The target is a NIPSNAP family protein from Actinomycetota.

Target sequence: MLLCGKILSTDRREMTAQLRRYEVEAGEIDRLVEWFPTIAAVRDQYGFTIEAAYADTENSEFVWIVSYPGDIEAFEAAVADYNDSPERAAAFDGFNSPVTKMHLSYVAKAL

Starting binder sequence: MSDEEIAQYVFNKALEMGEEPYYEEGYYAAFDKYHGEMSPEAKKLYREMFEKYKKEMEEKKLNQ

This is the structural model for those sequences.
């Protein structure tokens, strides 16, 4: 729909979302939660949206969903840039990750 | 442990920590956990192991 000489699009753009379920060393989940905003800020800087993030303290797991505009190819290209970034490296400097296993899948919004 | 032995240990952890087809995620997860245990040379060897593994996986897909 055009309005005042500008194109106003409905937000039907394809988004790619990935569910990330981390198994975490026993007793370490609070430390991960405290640190998580640091890495979340780097994700945001690189164009990712943090859709949700939850600590499952009972099972010592951290579950979160991250999204990026476009298809899976666009998502993975953005991940490659983020993974090699100096900002990501700085966020992990001095932090020994307590994550022991990752379970990942691409997911779609149901609501 | 030598630089090579440490790099191999971390690489084996990368395979345990990740799941196919997300081999790059395993690489970074193990790096994030063990980077403090690796010298610059061990990190270089670790990356070389990953690049070789990545190439092998690409070749395996082409031969299916």
């Amino acid at each position: 729909m055009l309005l005042c000489g500008k194109i106003l699009s409905t937000d039907r753009r394809e988004m790619t979302a990935q569910l990330r379920r981390y198994e975490v060393e026993a007793g370490e989940i609070d430390r991960l939660v405290e640190w998580f905003p640091t890495i979340a800020a780097v994700r945001d800087q690189y164009g990712f949206t943090i859709e949700a993030a939850y600590a499952d303290t009972e099972n010592s797991e951290f579950v979160w969903i991250v999204s990026y505009p476009g298809d899976i190819e666009a998502f993975e290209a953005a991940v490659a840039d983020y993974n090699d970034s100096p900002e990501r490296a700085a966020a992990f400097d001095g932090f020994n990750s307590p994550v022991t296993k990752m379970h990942l899948s691409y997911v779609a919004k149901a609501l | 442990m030598s630089d090579e032995e440490i790099a191999q240990y971390v690489f084996n952890k990368a395979l345990e920590m990740g799941e196919e087809p997300y081999y790059e995620e395993g690489y970074y997860a193990a790096f994030d956990k063990y980077h403090g245990e690796m010298s610059p040379e061990a990190k270089k060897l670790y990356r070389e192991m990953f690049e070789k593994y990545k190439k092998e996986m690409e070749e395996k897909k082409l031969n299916q």

Every structure and every effect on binding described here came from computation, not experiment.

## Trial 1: position 36

The first swap put asparagine in place of the binder's Gly36, a second-helix residue with no lasting target contact. Predicted affinity fell sharply, and the starting design remained the incumbent. The variant could not be placed reliably on the target, and the old contacts offered no explanation.

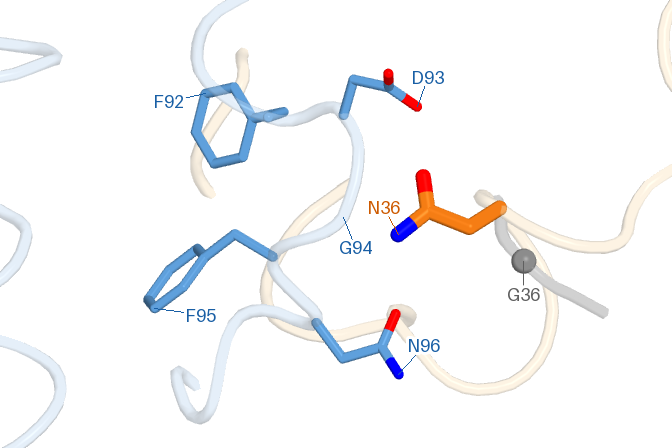
Asparagine in place of Gly36, overlaid on the earlier pose near target Phe92 to Asn96, with the old side chain gray, the new orange and the target blue. Here and below, any dashes link polar atoms that lie close in one sampled model; the discussion ignores those that don't recur across predictions.

## Trial 2: positions 16 and 35

Aspartate went in place of the binder's Glu16, which hydrogen-bonded through its backbone to target Lys101, and leucine in place of His35, which touched target Asp93 and hydrogen-bonded to the backbone of Phe92 and Phe95. The pair came out far behind in the prediction, without a dependable binding mode. Leucine's side chain cannot hydrogen-bond, a possible cause, though either swap could have been responsible.

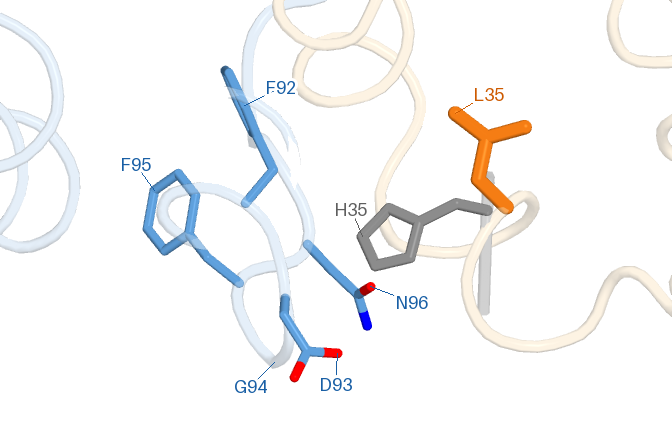
Leucine in place of His35, overlaid on the earlier pose near target Phe92 to Asn96.

## Trial 3: positions 17 and 29

This trial put isoleucine in place of the binder's Met17 and tryptophan in place of Ala29. The methionine lay against target Thr100 and bonded backbone to backbone with Met102, which the alanine also touched. The predicted effect was strongly negative, and the pose became uncertain. Branched isoleucine or bulky tryptophan may have crowded this target strand.

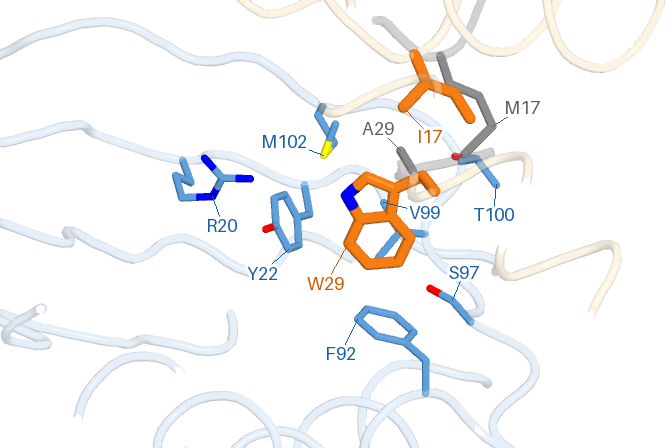
Tryptophan in place of Ala29 and isoleucine in place of Met17, with target residues including Val99, Thr100 and Met102.

## Trial 4: positions 28 and 35

Phenylalanine went in place of both Tyr28 and His35 of the binder. The tyrosine touched target Asn83 and Arg88 and hydrogen-bonded to Asp84, while the histidine held the target backbone at Phe92 and Phe95. The combination was computed to be highly unfavorable, and no trustworthy complex emerged. Both swaps kept a ring but removed hydrogen-bonding groups, which may have mattered at either site.

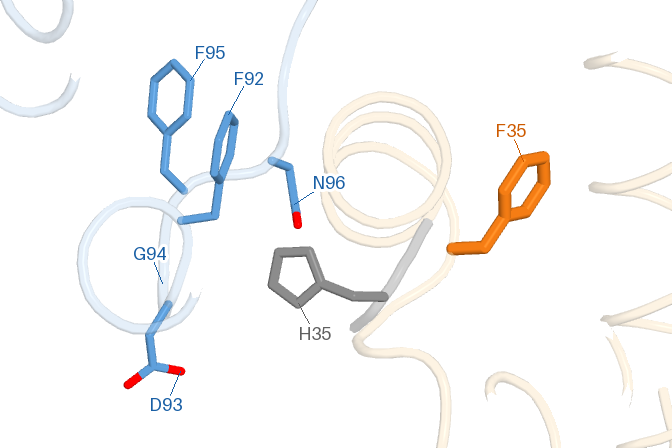
Phenylalanine in place of His35, overlaid on the earlier pose near target Phe92 to Asn96.

## Trial 5: positions 17 and 19

Next came threonine in place of the binder's Met17, beside target Thr100, and glutamine in place of Glu19, a loop residue that touched target Lys101 and hydrogen-bonded to His103. Predicted affinity fell steeply, leaving no clear pose. A shorter side chain at 17, or the lost negative charge near Lys101, might account for it.

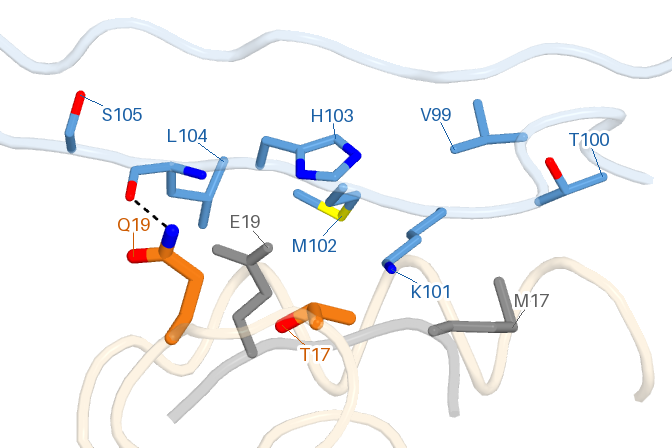
Glutamine in place of Glu19 and threonine in place of Met17, along target Val99 to Ser105.

## Trial 6: position 25

Aspartate went in place of the binder's Glu25, which formed a salt bridge with target Arg20 and leaned against Leu104. The variant came out far behind in the prediction and could not be positioned with confidence. Since the charge was unchanged, glutamate's extra carbon probably supplied necessary reach.

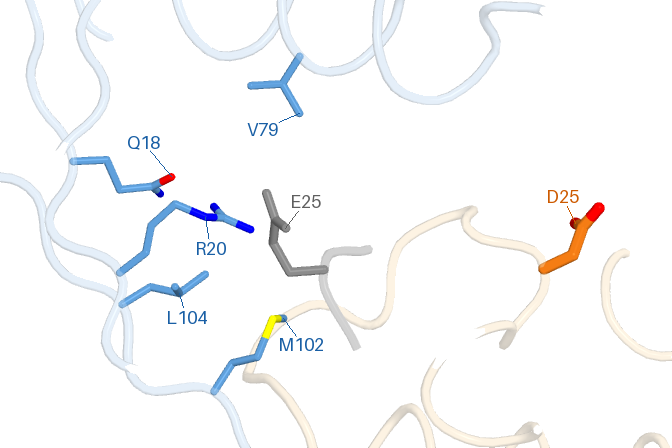
Aspartate in place of Glu25, overlaid on the earlier pose near target Arg20, Met102 and Leu104.

## Trial 7: position 22

This swap put aspartate in place of the binder's Tyr22, a loop residue resting on target Leu104. It was computed to be very unfavorable, with no reliable pose. A small, charged group was probably a poor substitute for a broad ring against leucine.

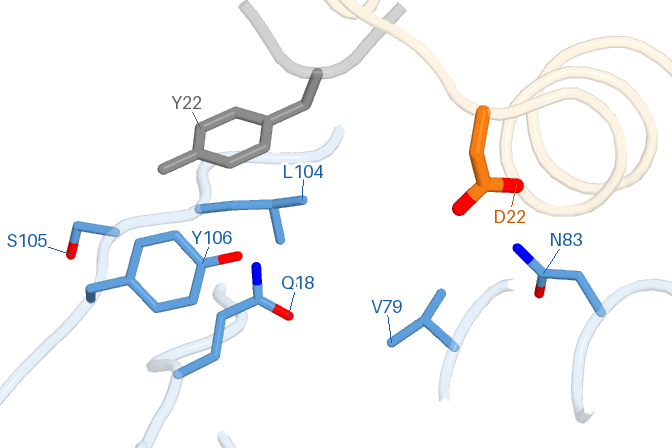
Aspartate in place of Tyr22, overlaid on the earlier pose near target Leu104 to Tyr106.

## Trial 8: positions 17 and 22

Arginine went in place of the binder's Met17, and isoleucine in place of Tyr22, the neighbors of target Thr100 and Leu104 respectively. The predicted effect was heavily negative, and the binding mode was unresolved. Isoleucine may have covered Leu104 less well, or arginine may have been repelled by target Lys101.

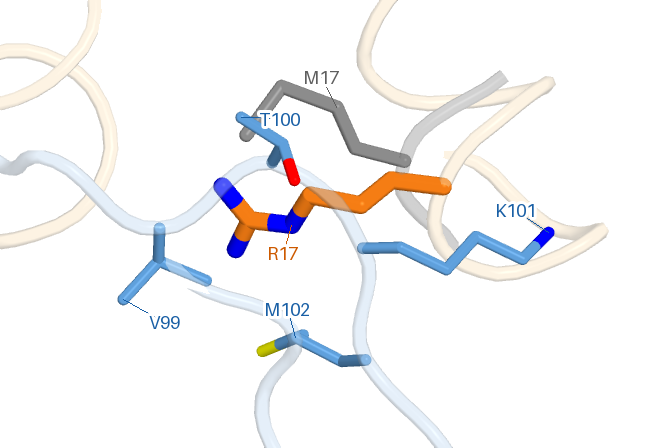
Arginine in place of Met17, overlaid on the earlier pose near target Val99 to Met102.

## Trial 9: positions 33 and 35

This trial put arginine in place of the binder's Lys33 and lysine in place of His35. Lys33 formed a salt bridge with target Glu25 and hydrogen-bonded to the Ser97 backbone, while His35 bonded to the target backbone at Phe92 and Phe95. Predicted affinity rose sharply, making this the incumbent.

Both new residues kept those bonds. Arg33 also settled against target Ser97, and Lys35, though no longer touching Asp93, lay along Phe92 and hydrogen-bonded to Asn96. Long, flexible hydrogen-bond donors seemed to suit this target loop's backbone oxygens, although neither swap was tested alone.

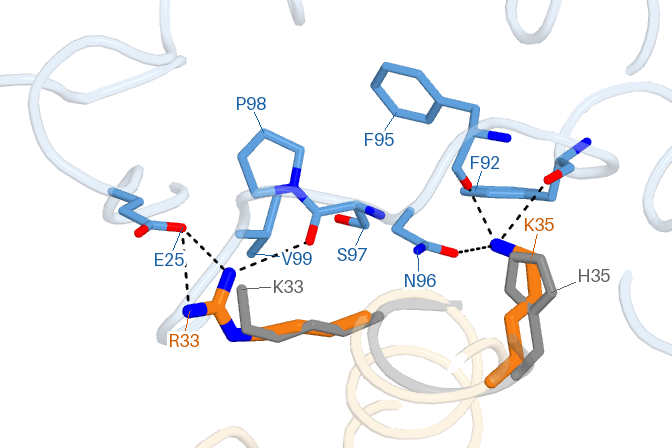
Arginine in place of Lys33 and lysine in place of His35, with target residues including Glu25, Phe92, Asn96 and Ser97.

## Trial 10: position 18

Threonine went in place of the binder's Gly18, a loop residue that only grazed target Met102. The variant came out ahead in the prediction and became the incumbent. Thr18 made fuller contact with Met102, plausibly by offering nonpolar surface that glycine lacked. Elsewhere, binder Arg47 regained a salt bridge to target Asp84, while binder Glu19 lost one to target Lys101 and binder Tyr28 left target Arg88.

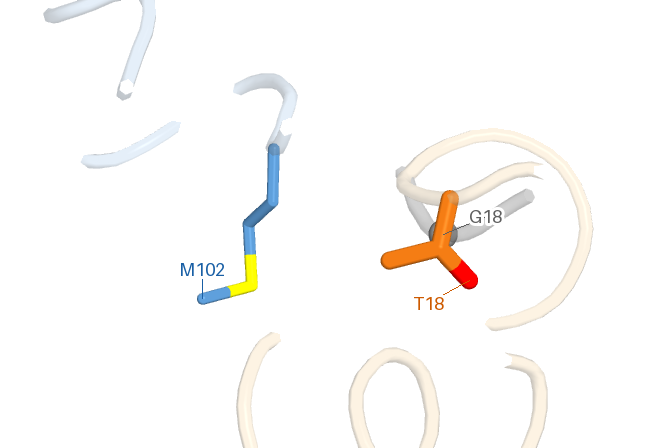
Threonine in place of Gly18, beside target Met102.

## Trial 11: positions 17 and 36

Here glutamine went in place of the binder's Met17, still against target Thr100, and asparagine in place of Gly36, which now brushed target Asn96. The predicted effect was negative, so the incumbent stayed. Gln17 kept methionine's contacts and added a hydrogen bond to the target's Val99 backbone, and Asn36 bonded to target Asn96. Binder Arg33 shifted its packing from target Ser97 to Glu25. Perhaps the new bonds did not repay the loss of methionine's hydrophobic character.

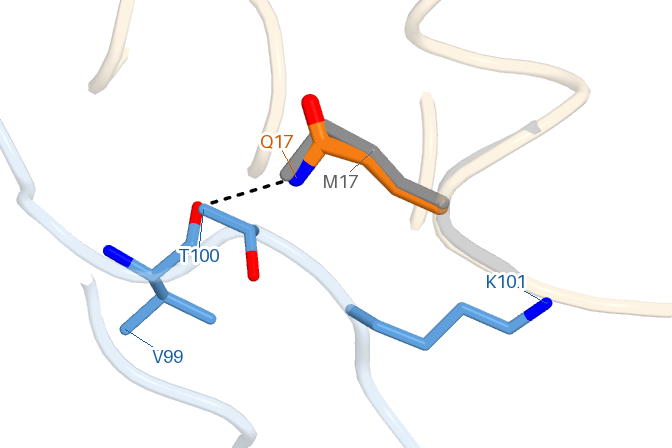
Glutamine in place of Met17, beside target Val99, Thr100 and Lys101.

## Trial 12: positions 21 and 36

Lysine went in place of the binder's Pro21, a loop residue without persistent target contact, and asparagine again in place of Gly36, near target Asn96. The pair was computed to be favorable and took over as the incumbent. Lys21 found no steady partner, but Asn36 both touched and hydrogen-bonded to target Asn96, and binder Met17 reached target Val99.

The pairing of the two amides may have helped. Yet the same asparagine was strongly disfavored in the starting design, so any benefit apparently depended on the surrounding sequence, and an indirect contribution from Lys21 could not be excluded.

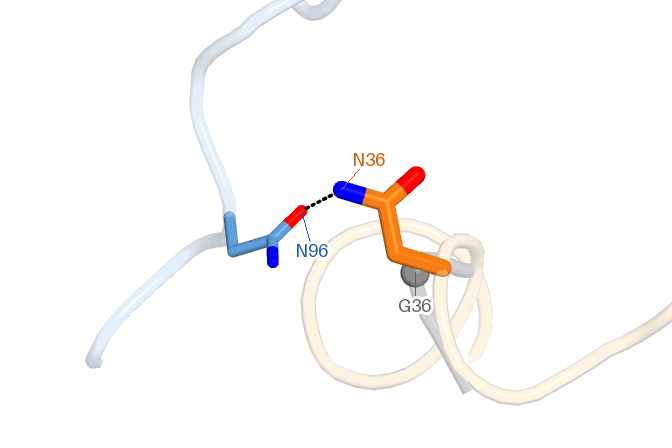
Asparagine in place of Gly36, beside target Asn96.

## Trial 13: position 22

This swap put arginine in place of the binder's Tyr22, over target Leu104. Predicted affinity fell a long way. Arg22 still touched Leu104 and hydrogen-bonded to its backbone, and binder Arg33 gained a bond to the target's Pro98 backbone. However, binder Thr18 lost target Met102, and binder Arg47 lost target Asp84. The tyrosine ring may have helped seat the whole binder, which would fit the aspartate and isoleucine results too.

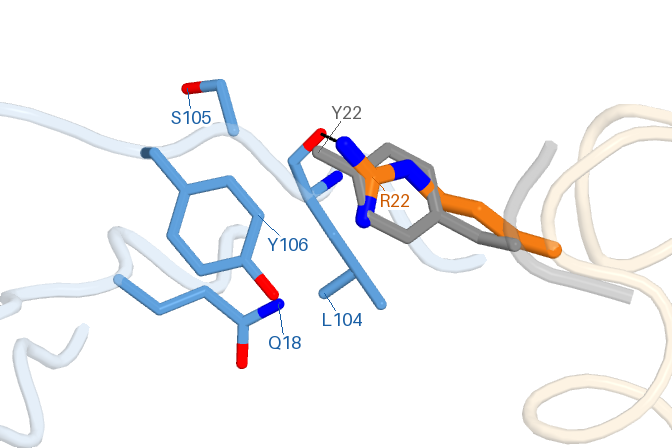
Arginine in place of Tyr22, with target Gln18, Leu104, Ser105 and Tyr106.

## Trial 14: positions 25 and 29

Alanine went in place of the binder's Glu25, the partner of target Arg20 and Leu104, and phenylalanine in place of Ala29, against target Met102. The pair came out behind in the prediction. Ala25 kept only faint contacts, while Phe29 spread across the target's Tyr22, Val99 and Met102. Binder Met17 traded target Val99 for Lys101 and Met102, and binder Lys35 and Asn36 lost their packing against target Phe92 and Asn96. The ring's added surface probably could not offset those losses and the missing salt bridge.

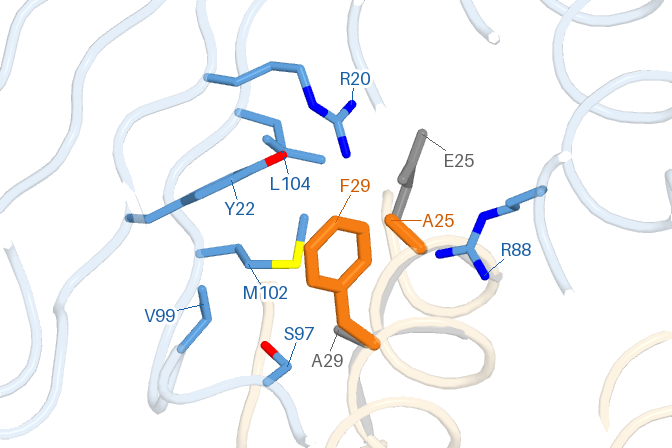
Phenylalanine in place of Ala29 and alanine in place of Glu25, with target residues including Arg20, Tyr22, Val99 and Met102.

## Trial 15: position 33

Tryptophan went in place of the binder's Arg33, which paired with target Glu25 and both touched and hydrogen-bonded to Ser97. The swap was computed to be severely unfavorable, and no convincing pose remained. A rigid, uncharged ring could not preserve the salt bridge and may have fitted poorly.

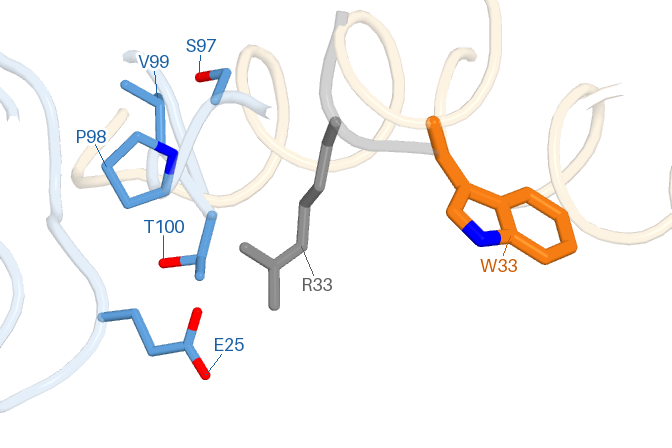
Tryptophan in place of Arg33, overlaid on the earlier pose near target Glu25 and Ser97 to Thr100.

## Trial 16: position 33

This trial put glutamine in place of the binder's Arg33, the link between target Glu25 and Ser97. Predicted affinity fell, though less than with tryptophan. Gln33 hydrogen-bonded to target Glu25 but lost Ser97, suggesting that both length and positive charge counted here.

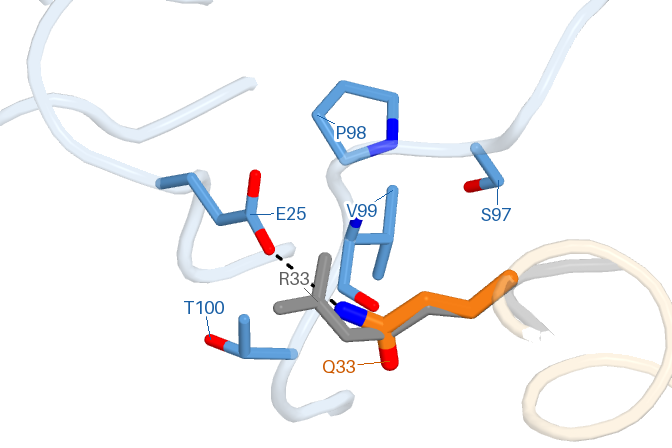
Glutamine in place of Arg33, near target Glu25 and Ser97 to Thr100.

## Trial 17: positions 35 and 36

Tyrosine went in place of the binder's Lys35, which bonded to target Phe92, Phe95 and Asn96, and valine in place of Asn36, also bonded to target Asn96. The predicted effect was strongly negative, with the binder's placement left in doubt. Tyrosine may have been too bulky for the loop, and valine's side chain could not hydrogen-bond.

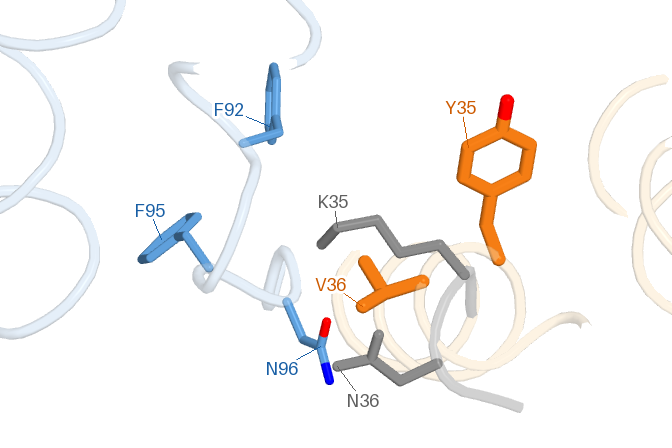
Tyrosine in place of Lys35 and valine in place of Asn36, overlaid on the earlier pose near target Phe92, Phe95 and Asn96.

## The design and its target

The best design was the incumbent from trial 12, carrying Thr18, Lys21, Arg33, Lys35 and Asn36. It came out far ahead of the start in the prediction, with a confidently modelled interface.

Final binder sequence: MSDEEIAQYVFNKALEMTEEKYYEEGYYAAFDRYKNEMSPEAKKLYREMFEKYKKEMEEKKLNQ

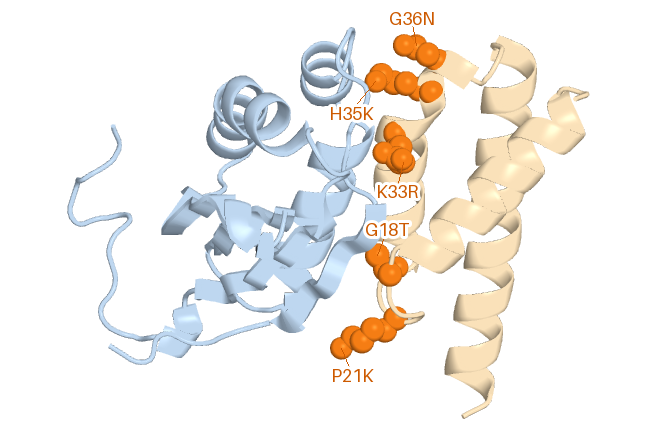
The final complex, with the target pale blue, the binder pale orange and the side chains that differ from the start as orange spheres.

Along the target's strand from Thr100 to Leu104, the predictions favored nonpolar contact from methionine at binder position 17, threonine at 18 and tyrosine at 22, with alanine retained at 29. For target Arg20, they favored the reach of glutamate at 25. At the target's Phe92 to Ser97 stretch and nearby Glu25, they favored long, positive donors at 33 and 35, with asparagine at 36 only in the later context. Binder Tyr28 and Arg47 held target Asp84, and binder Asp32 engaged target Arg88, Phe92 and Ser97, though none of these was tested alone.

The predictions argued against shortening the binder's Glu25, putting a charge at 22 or removing the charge at 33. On the weaker evidence of paired swaps, they also disfavored replacing Met17 or putting leucine, phenylalanine or tyrosine at 35.